# Shaping a helical minibinder against TagF

The target is TagF, a type VI secretion system-associated protein from Ruegeria, or possibly one domain of it: MTGFFGKLPSHGDFVARSLVSGVRGYLDRWLSQGLALALRDGVPWPQRGARGLLQSPAGPLAILVLPSRDTPGRVFPLTACAMGVSDRQGVDEWADQVFPLLSQAASNGANLEELAANLGPITLPPSATPLDPPLLWSDERQPGHPDSYFSAS

The starting binder has 64 residues: MRFDLDDLDDDDRRDFLDFYEDRVKDYRREHGEDASEDEIYEAFKGFADAFLAALRRFRRRRRQ

This is the structural model for those sequences.
């Protein structure tokens, strides 16, 4: 099951759907202190999104993070997530399925119940050799610790 | 203002104020439009301090 949190141009406030208890607050804190600041600074963003694995208090999760903003134009990423772990291929396969839906929502806005229904069936495939969170990567960068992700660029 | 913003340039100060306004709106949507400023400050002061620390770290990197 894939949920989401963030901002999109069709809504004036934060939006969230299909998140396990505690994950929304965790993502808000984690994004606000890192990737949201990078986005506001105009750091070039990977074309197919920033991807990763995080360790939340509710368990590990995969993320796909895209640039976005709300109706007034306040910048904050739109993030999809799925609970669990996988290897890089598993997370990238999940993210590639999520990307067209999330990208359309970030660009054009969305009906939130429709977006939630379309994302919900998309699941993170299991792996015998999962990566160890926390990690971020993109099509152009190998998995690394989030603190070094934007400083190496 | 209950936060020390004197060391921030105008852009960073604006980023903090936007961050805080978003949390005020979010809190009032969930807890009532009559939630006081004191109540909101107590709910978010730790998060706001962490955000300021992160903002100051990003500013240092930009200046280098």
């Amino acid at each position: 099951m894939t949920g989401f949190f963030g901002k999109l141009p069709s809504h004036g406030d934060f939006v969230a759907r299909s998140l396990v208890s505690g994950v929304r607050g965790y993502l808000d804190r984690w994004l606000s202190q890192g990737l949201a600041l990078a986005l506001r600074d105009g750091v070039p963003w990977p074309q197919r999104g920033a991807r990763g694995l995080l360790q939340s208090p509710a368990g590990p999760l995969a993320i796909l993070v895209l640039p976005s903003r709300d109706t007034p134009g306040r910048v904050f990423p739109l993030t999809a997530c799925a609970m669990g772990v996988s290897d890089r291929q598993g997370v990238d396969e999940w993210a590639d399925q999520v990307f067209p839906l999330l990208s359309q929502a970030a660009s054009n806005g969305a009906n939130l119940e429709e977006l939630a229904a379309n994302l919900g069936p998309i699941t993170l495939p299991p792996s015998a050799t999962p990566l160890d969170p926390p990690l971020l990567w993109s099509d152009e960068r190998q998995p690394g610790h989030p603190d070094s992700y934007f400083s190496a660029s | 203002m209950r936060f020390d913003l004197d060391d921030l340039d105008d852009d960073d100060r604006r980023d903090f104020l936007d961050f805080y306004e978003d949390r005020v709106k979010d809190y009032r949507r969930e807890h009532g439009e009559d939630a006081s400023e004191d109540e909101i400050y107590e709910a978010f002061k730790g998060f706001a301090d962490a955000f300021l620390a992160a903002l100051r770290r990003f500013r240092r990197r930009r200046r280098q």

The site combines a helical stretch of the target, R24 to D41, with loops carrying K7, D13, F14 and R74. The binder's first helix makes mostly charged contacts, while its second lays phenylalanines along the target helix. All structures and effects on binding here are computed, not measured. Each design swaps binder residues in the current lead, initially the starting sequence.

## Across both binder helices

The first design swaps D to S at position 18, R to G at 23 and F to W at 51. D18 grazes target R74, R23 engages target F14, D28 and S32, and F51 rests against target S32 and L37. Together they are predicted to impair binding severely. No reliable pose emerges; lost arginine contacts, a loosened helix or crowding could each contribute.

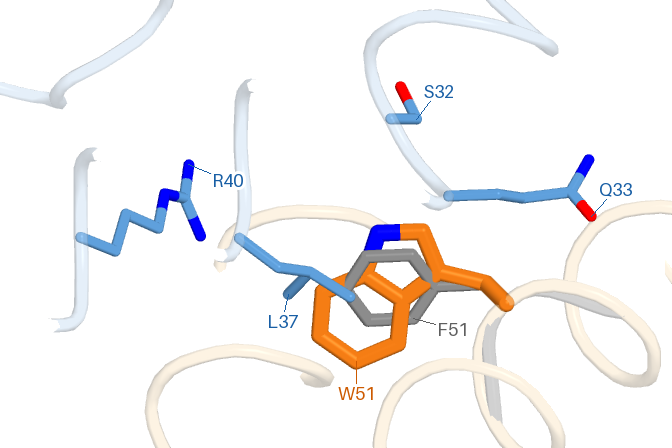
F to W at position 51, overlaid on the earlier pose near target S32 and L37, with the old side chain gray, the new orange and target residues blue. Only one of the repeated predictions is pictured each time, with dashes for its possible hydrogen bonds; the text counts only contacts that most of the models share.

E to Y at position 21 replaces a salt-bridge partner of target R74. Predicted binding is essentially unchanged, and the lead stays. The tyrosine finds no lasting contact, while binder F19 settles against target S32. That bridge seems dispensable.

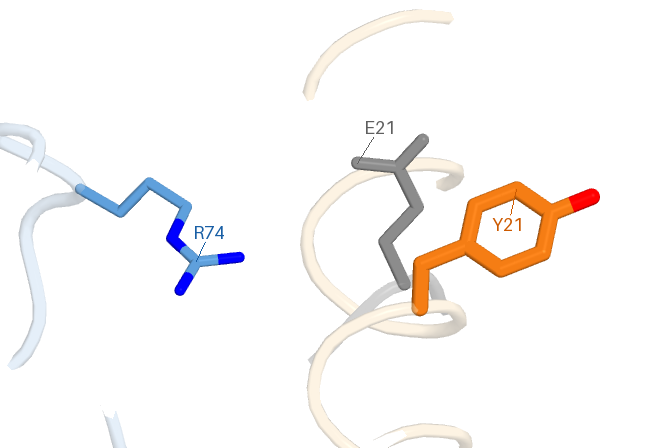
E to Y at position 21, beside target R74.

Next come F to Y at position 19, D to N at 22 and F to Y at 47. F19 brushes target S32, D22 pairs with target K7 and R74 beside F14, and F47 lies across target D28, R29 and S32. The set is predicted to impair binding. The pose is uncertain, though neutralizing an acid between basic partners is one plausible cost.

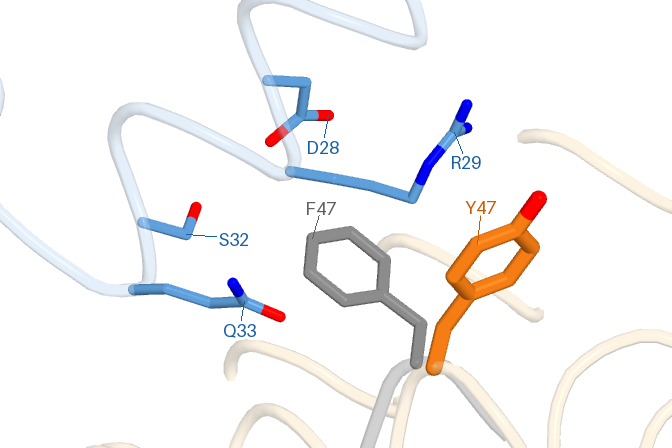
F to Y at position 47, near target D28, R29 and S32.

Another design takes K to D at position 25, F to Q at 47 and F to A at 58. K25 pairs with target D13, F47 covers the patch around target R29, and F58 touches target G34, L37 and A38. Binding is predicted to be heavily impaired. There is no dependable pose, but facing D13 with an acid while removing aromatic surface is probably costly.

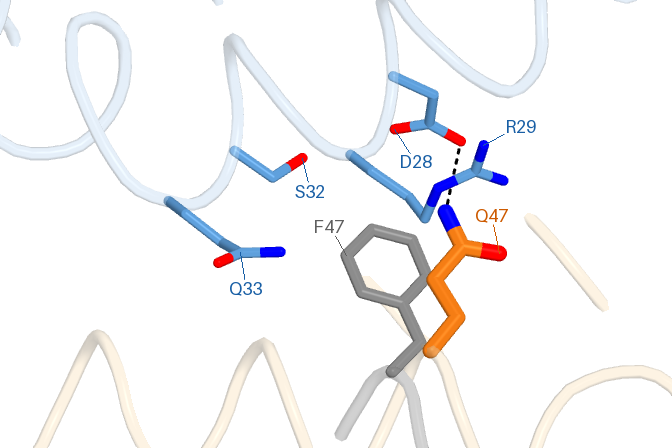
F to Q at position 47, near target D28, R29 and S32.

## Along the target helix

R to E at position 61 alters a residue that only skims target S151. This swap is predicted to impair binding sharply. No convincing pose results, and so faint a contact does not explain the loss.

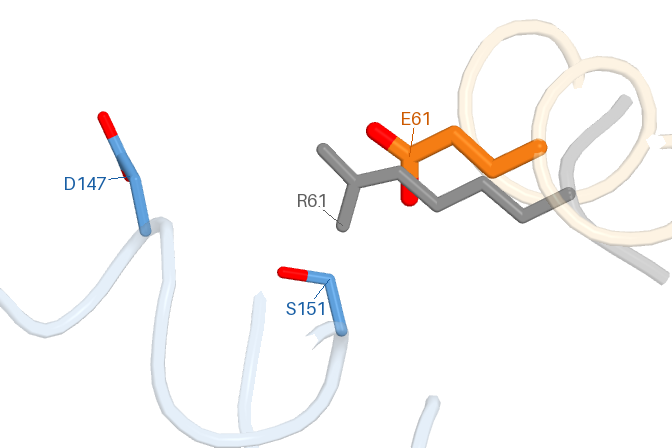
R to E at position 61, overlaid on the earlier pose near target D147 and S151.

F to R at position 58 replaces the ring against target G34, L37 and A38. The swap is predicted to improve binding and gives a new lead. The arginine still touches L37 and forms a salt bridge with target D41. Binder D18, E21 and L55 also gain contacts with target R40, R74 and L37, respectively. Arginine likely suits this spot because its stem covers nonpolar surface while its tip reaches the acid.

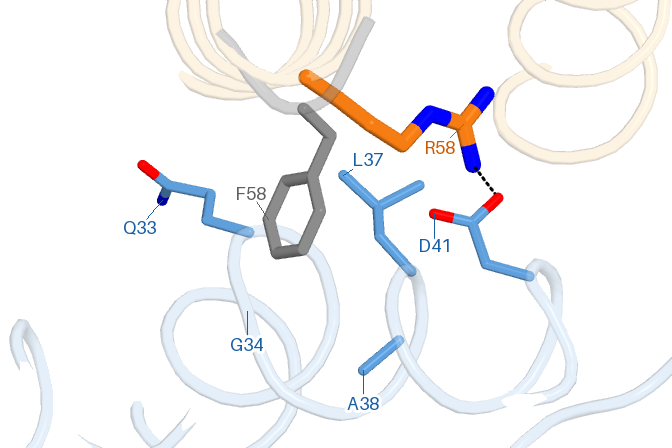
F to R at position 58, near target L37, A38 and D41.

F to L at position 47 changes the side chain spanning target D28, R29 and S32. Here the prediction is impaired binding. Leucine keeps D28 and R29 but misses S32, and binder R58 slips off target L37. The smaller side chain apparently covers the patch less well.

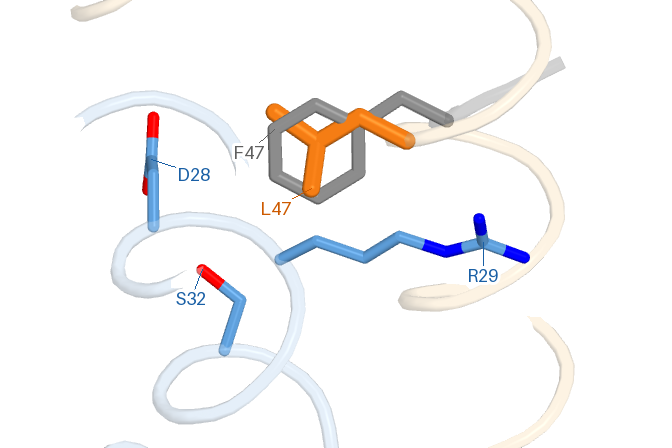
F to L at position 47, beside target D28, R29 and S32.

The following design combines D to Y at position 15, A to E at 50 and R to A at 59. D15 pairs with target R40, A50 grazes target Q33, and R59 has no regular partner. The trio is predicted to improve binding, and all are carried forward. Y15 lies against target L37 and R40, E50 hydrogen-bonds to Q33, and A59 stays clear. Binder D11 and D12 now engage R40, and R58 reaches target A38, although the recent gains at 18, 21 and 55 fade. Added packing and polar contacts may both help, but no swap is isolated.

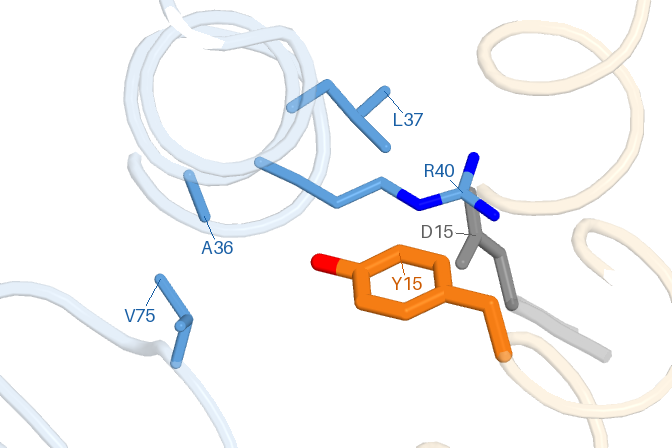
D to Y at position 15, near target L37 and R40.

Y to F at position 15, A to M at 48 and R to L at 58 come together. Y15 touches target L37 and R40, A48 has no stable contact, and R58 spans target L37, A38 and D41. A large impairment of binding is predicted. F15 retains its partners and M48 finds none, but L58 keeps only L37, making the lost D41 bridge the likeliest cause.

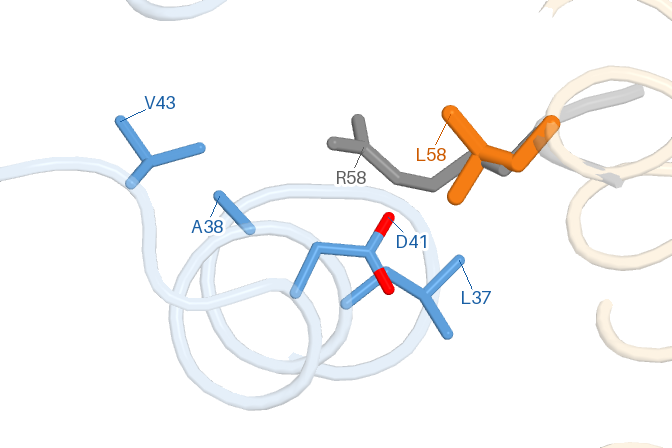
R to L at position 58, near target L37, A38 and D41.

Then come D to A at position 11, A to E at 54 and R to Y at 62. D11 makes a backbone hydrogen bond with target R40, A54 touches target Q33, and R62 pairs with target D41. These swaps are predicted to impair binding. A11 loses its hydrogen bond, E54 still meets Q33, and Y62 hydrogen-bonds to D41, while binder R58 packs less extensively. Weaker charge pairing around D41 may contribute.

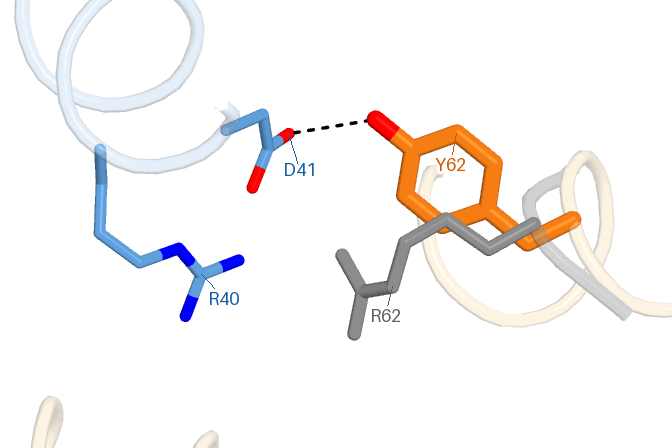
R to Y at position 62, beside target R40 and D41.

## The patch at target D28, R29 and S32

F to Y at position 47, now alone, adds a hydroxyl to the ring covering this patch. It is predicted to impair binding. Tyrosine keeps the packing and adds hydrogen bonds to target D28 and S32, so the contacts do not explain the result. Stripping water from the hydroxyl may cost more than those bonds return.

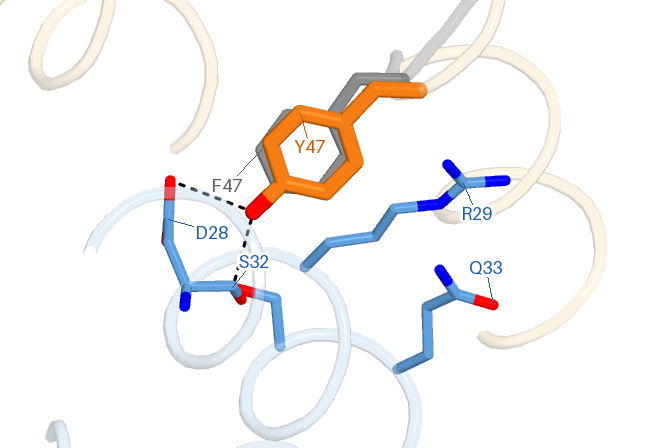
F to Y at position 47, against target D28, R29 and S32.

F to I at position 47 replaces the same ring with a branched side chain. Predicted binding is greatly impaired. Like leucine, isoleucine reaches target D28 and R29 but not S32. Its branching near the backbone may fit the helix and patch more poorly still.

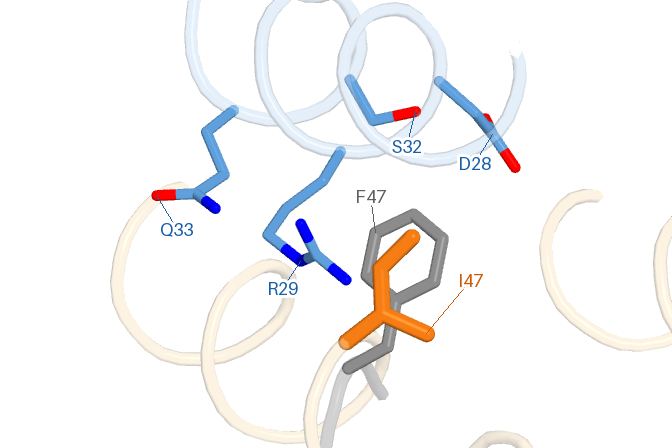
F to I at position 47, near target D28, R29 and S32.

A further design joins F to Y at position 47, L to F at 55 and R to P at 58. F47 covers the patch, L55 skims target L37 and R40, and R58 bridges to target D41. The combination is predicted to impair binding markedly. No trustworthy pose appears; proline removes the charge and probably distorts the helix, compounding the tyrosine's cost.

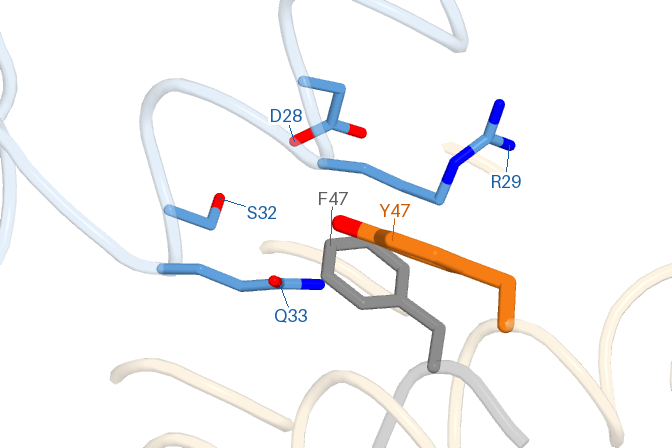
F to Y at position 47, with target D28, R29 and S32.

## The target loops and the region around L37

R to K at binder position 29 changes a residue that leans on target D13 and forms a salt bridge with it. The swap is predicted to leave binding about the same and is not kept. Lysine loses the packing but preserves the bridge, suggesting that charge is what counts.

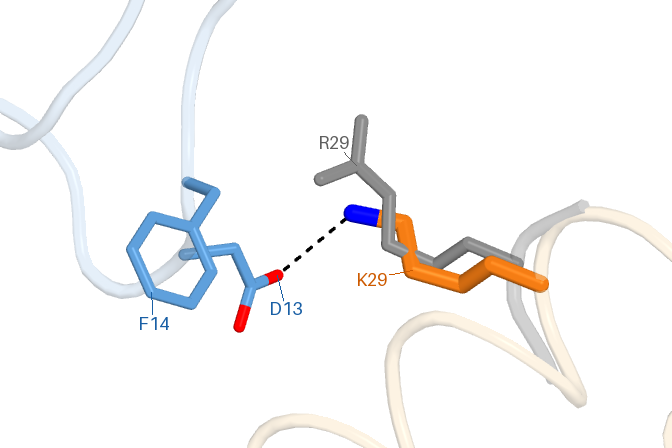
R to K at position 29, near target D13 and F14.

The next swaps are F to L at position 51, L to D at 55 and R to E at 58. F51 touches target S32 and L37, L55 brushes target L37 and R40, and R58 pairs with target D41. They are predicted to impair binding drastically. The pose is unresolved, but acids near L37 and D41 would plausibly disturb packing and introduce repulsion.

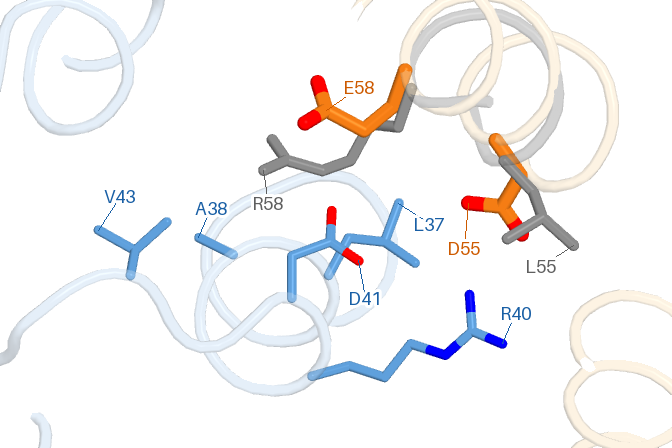
R to E at position 58 and L to D at 55, overlaid on the earlier pose near target L37, R40 and D41.

D to E at position 22 arrives with V to A at 24 and R to K at 29. D22 engages target K7, F14 and R74, binder V24 has no persistent partner, and binder R29 pairs with target D13. Binding is predicted to improve, making this the current lead. E22 retains its bridges and now also lies against R74, despite nearby target D70. K29 keeps its bridge, A24 stays clear, and binder K25 no longer crowds R74. Glutamate's reach is a plausible explanation, though A24 could help indirectly.

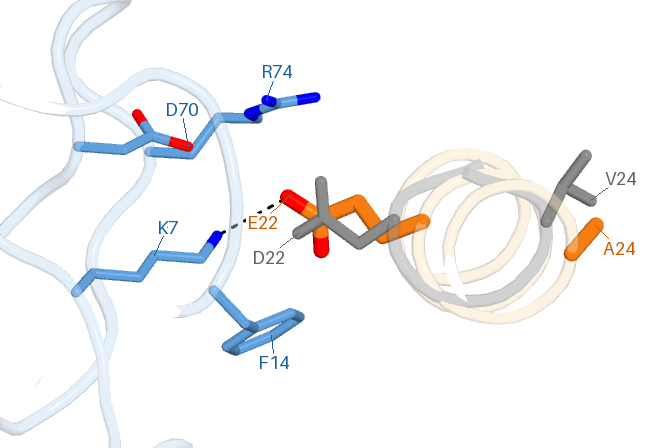
D to E at position 22 and V to A at 24, with target K7, F14, D70 and R74.

Y to W at position 15 is combined with F to A at 47 and E to A at 50. Y15 touches target L37 and R40, F47 spans target D28, R29 and S32, and E50 hydrogen-bonds to target Q33. The prediction is strongly impaired binding. W15 keeps its partners, but A47 touches only target R29, A50 merely rests against Q33, and binder D11 and D12 release R40. Losing the ring at 47 probably contributes.

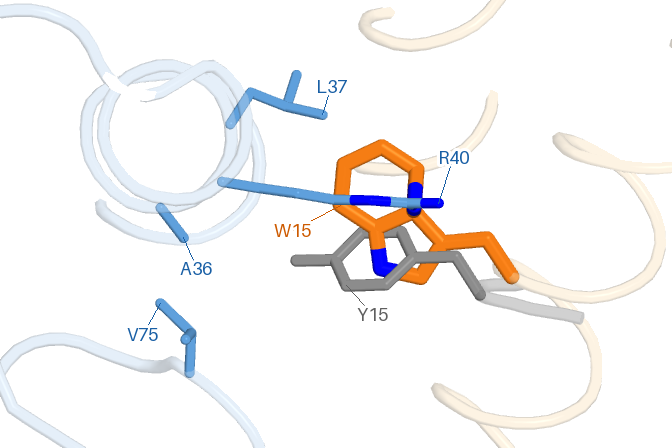
Y to W at position 15, near target L37 and R40.

## What TagF wants from a binder

The best design carries Y15, E22, A24, K29, E50, R58 and A59. It has a confidently modelled interface and is predicted to bind far better than the start.

Its sequence is: MRFDLDDLDDDDRRYFLDFYEERAKDYRKEHGEDASEDEIYEAFKGFADEFLAALRRRARRRRQ

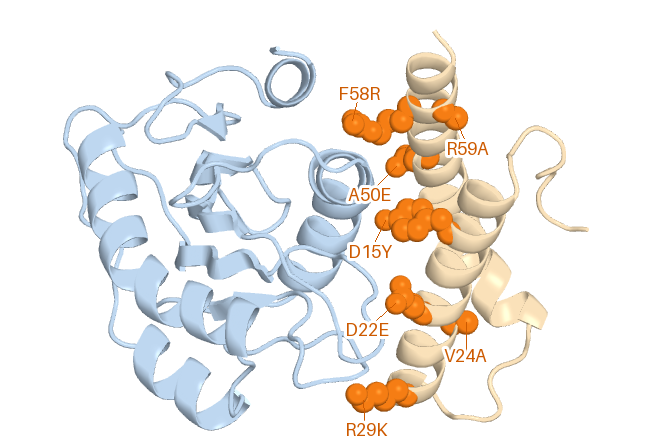
The final complex, target pale blue and binder pale orange, with side chains that differ from the start as orange spheres.

The predictions most clearly favor phenylalanine at binder position 47, across target D28, R29 and S32, and arginine at 58, reaching past target L37 to D41. Binder Y15 and F51 also cover L37, R62 reinforces the pairing with D41, and E50 and A54 meet target Q33, though none was tested alone.

On the first helix, the favored design matches charges: binder E22 to target K7 and R74, D12 to target R40, R23 to target D28, D26 to target R24, and K25 and K29 to target D13. Either lysine or arginine serves at 29.

The predictions argue against smaller side chains or tyrosine at 47, against glutamate at 61 and, from combined swaps, against giving up the positive charge at 58.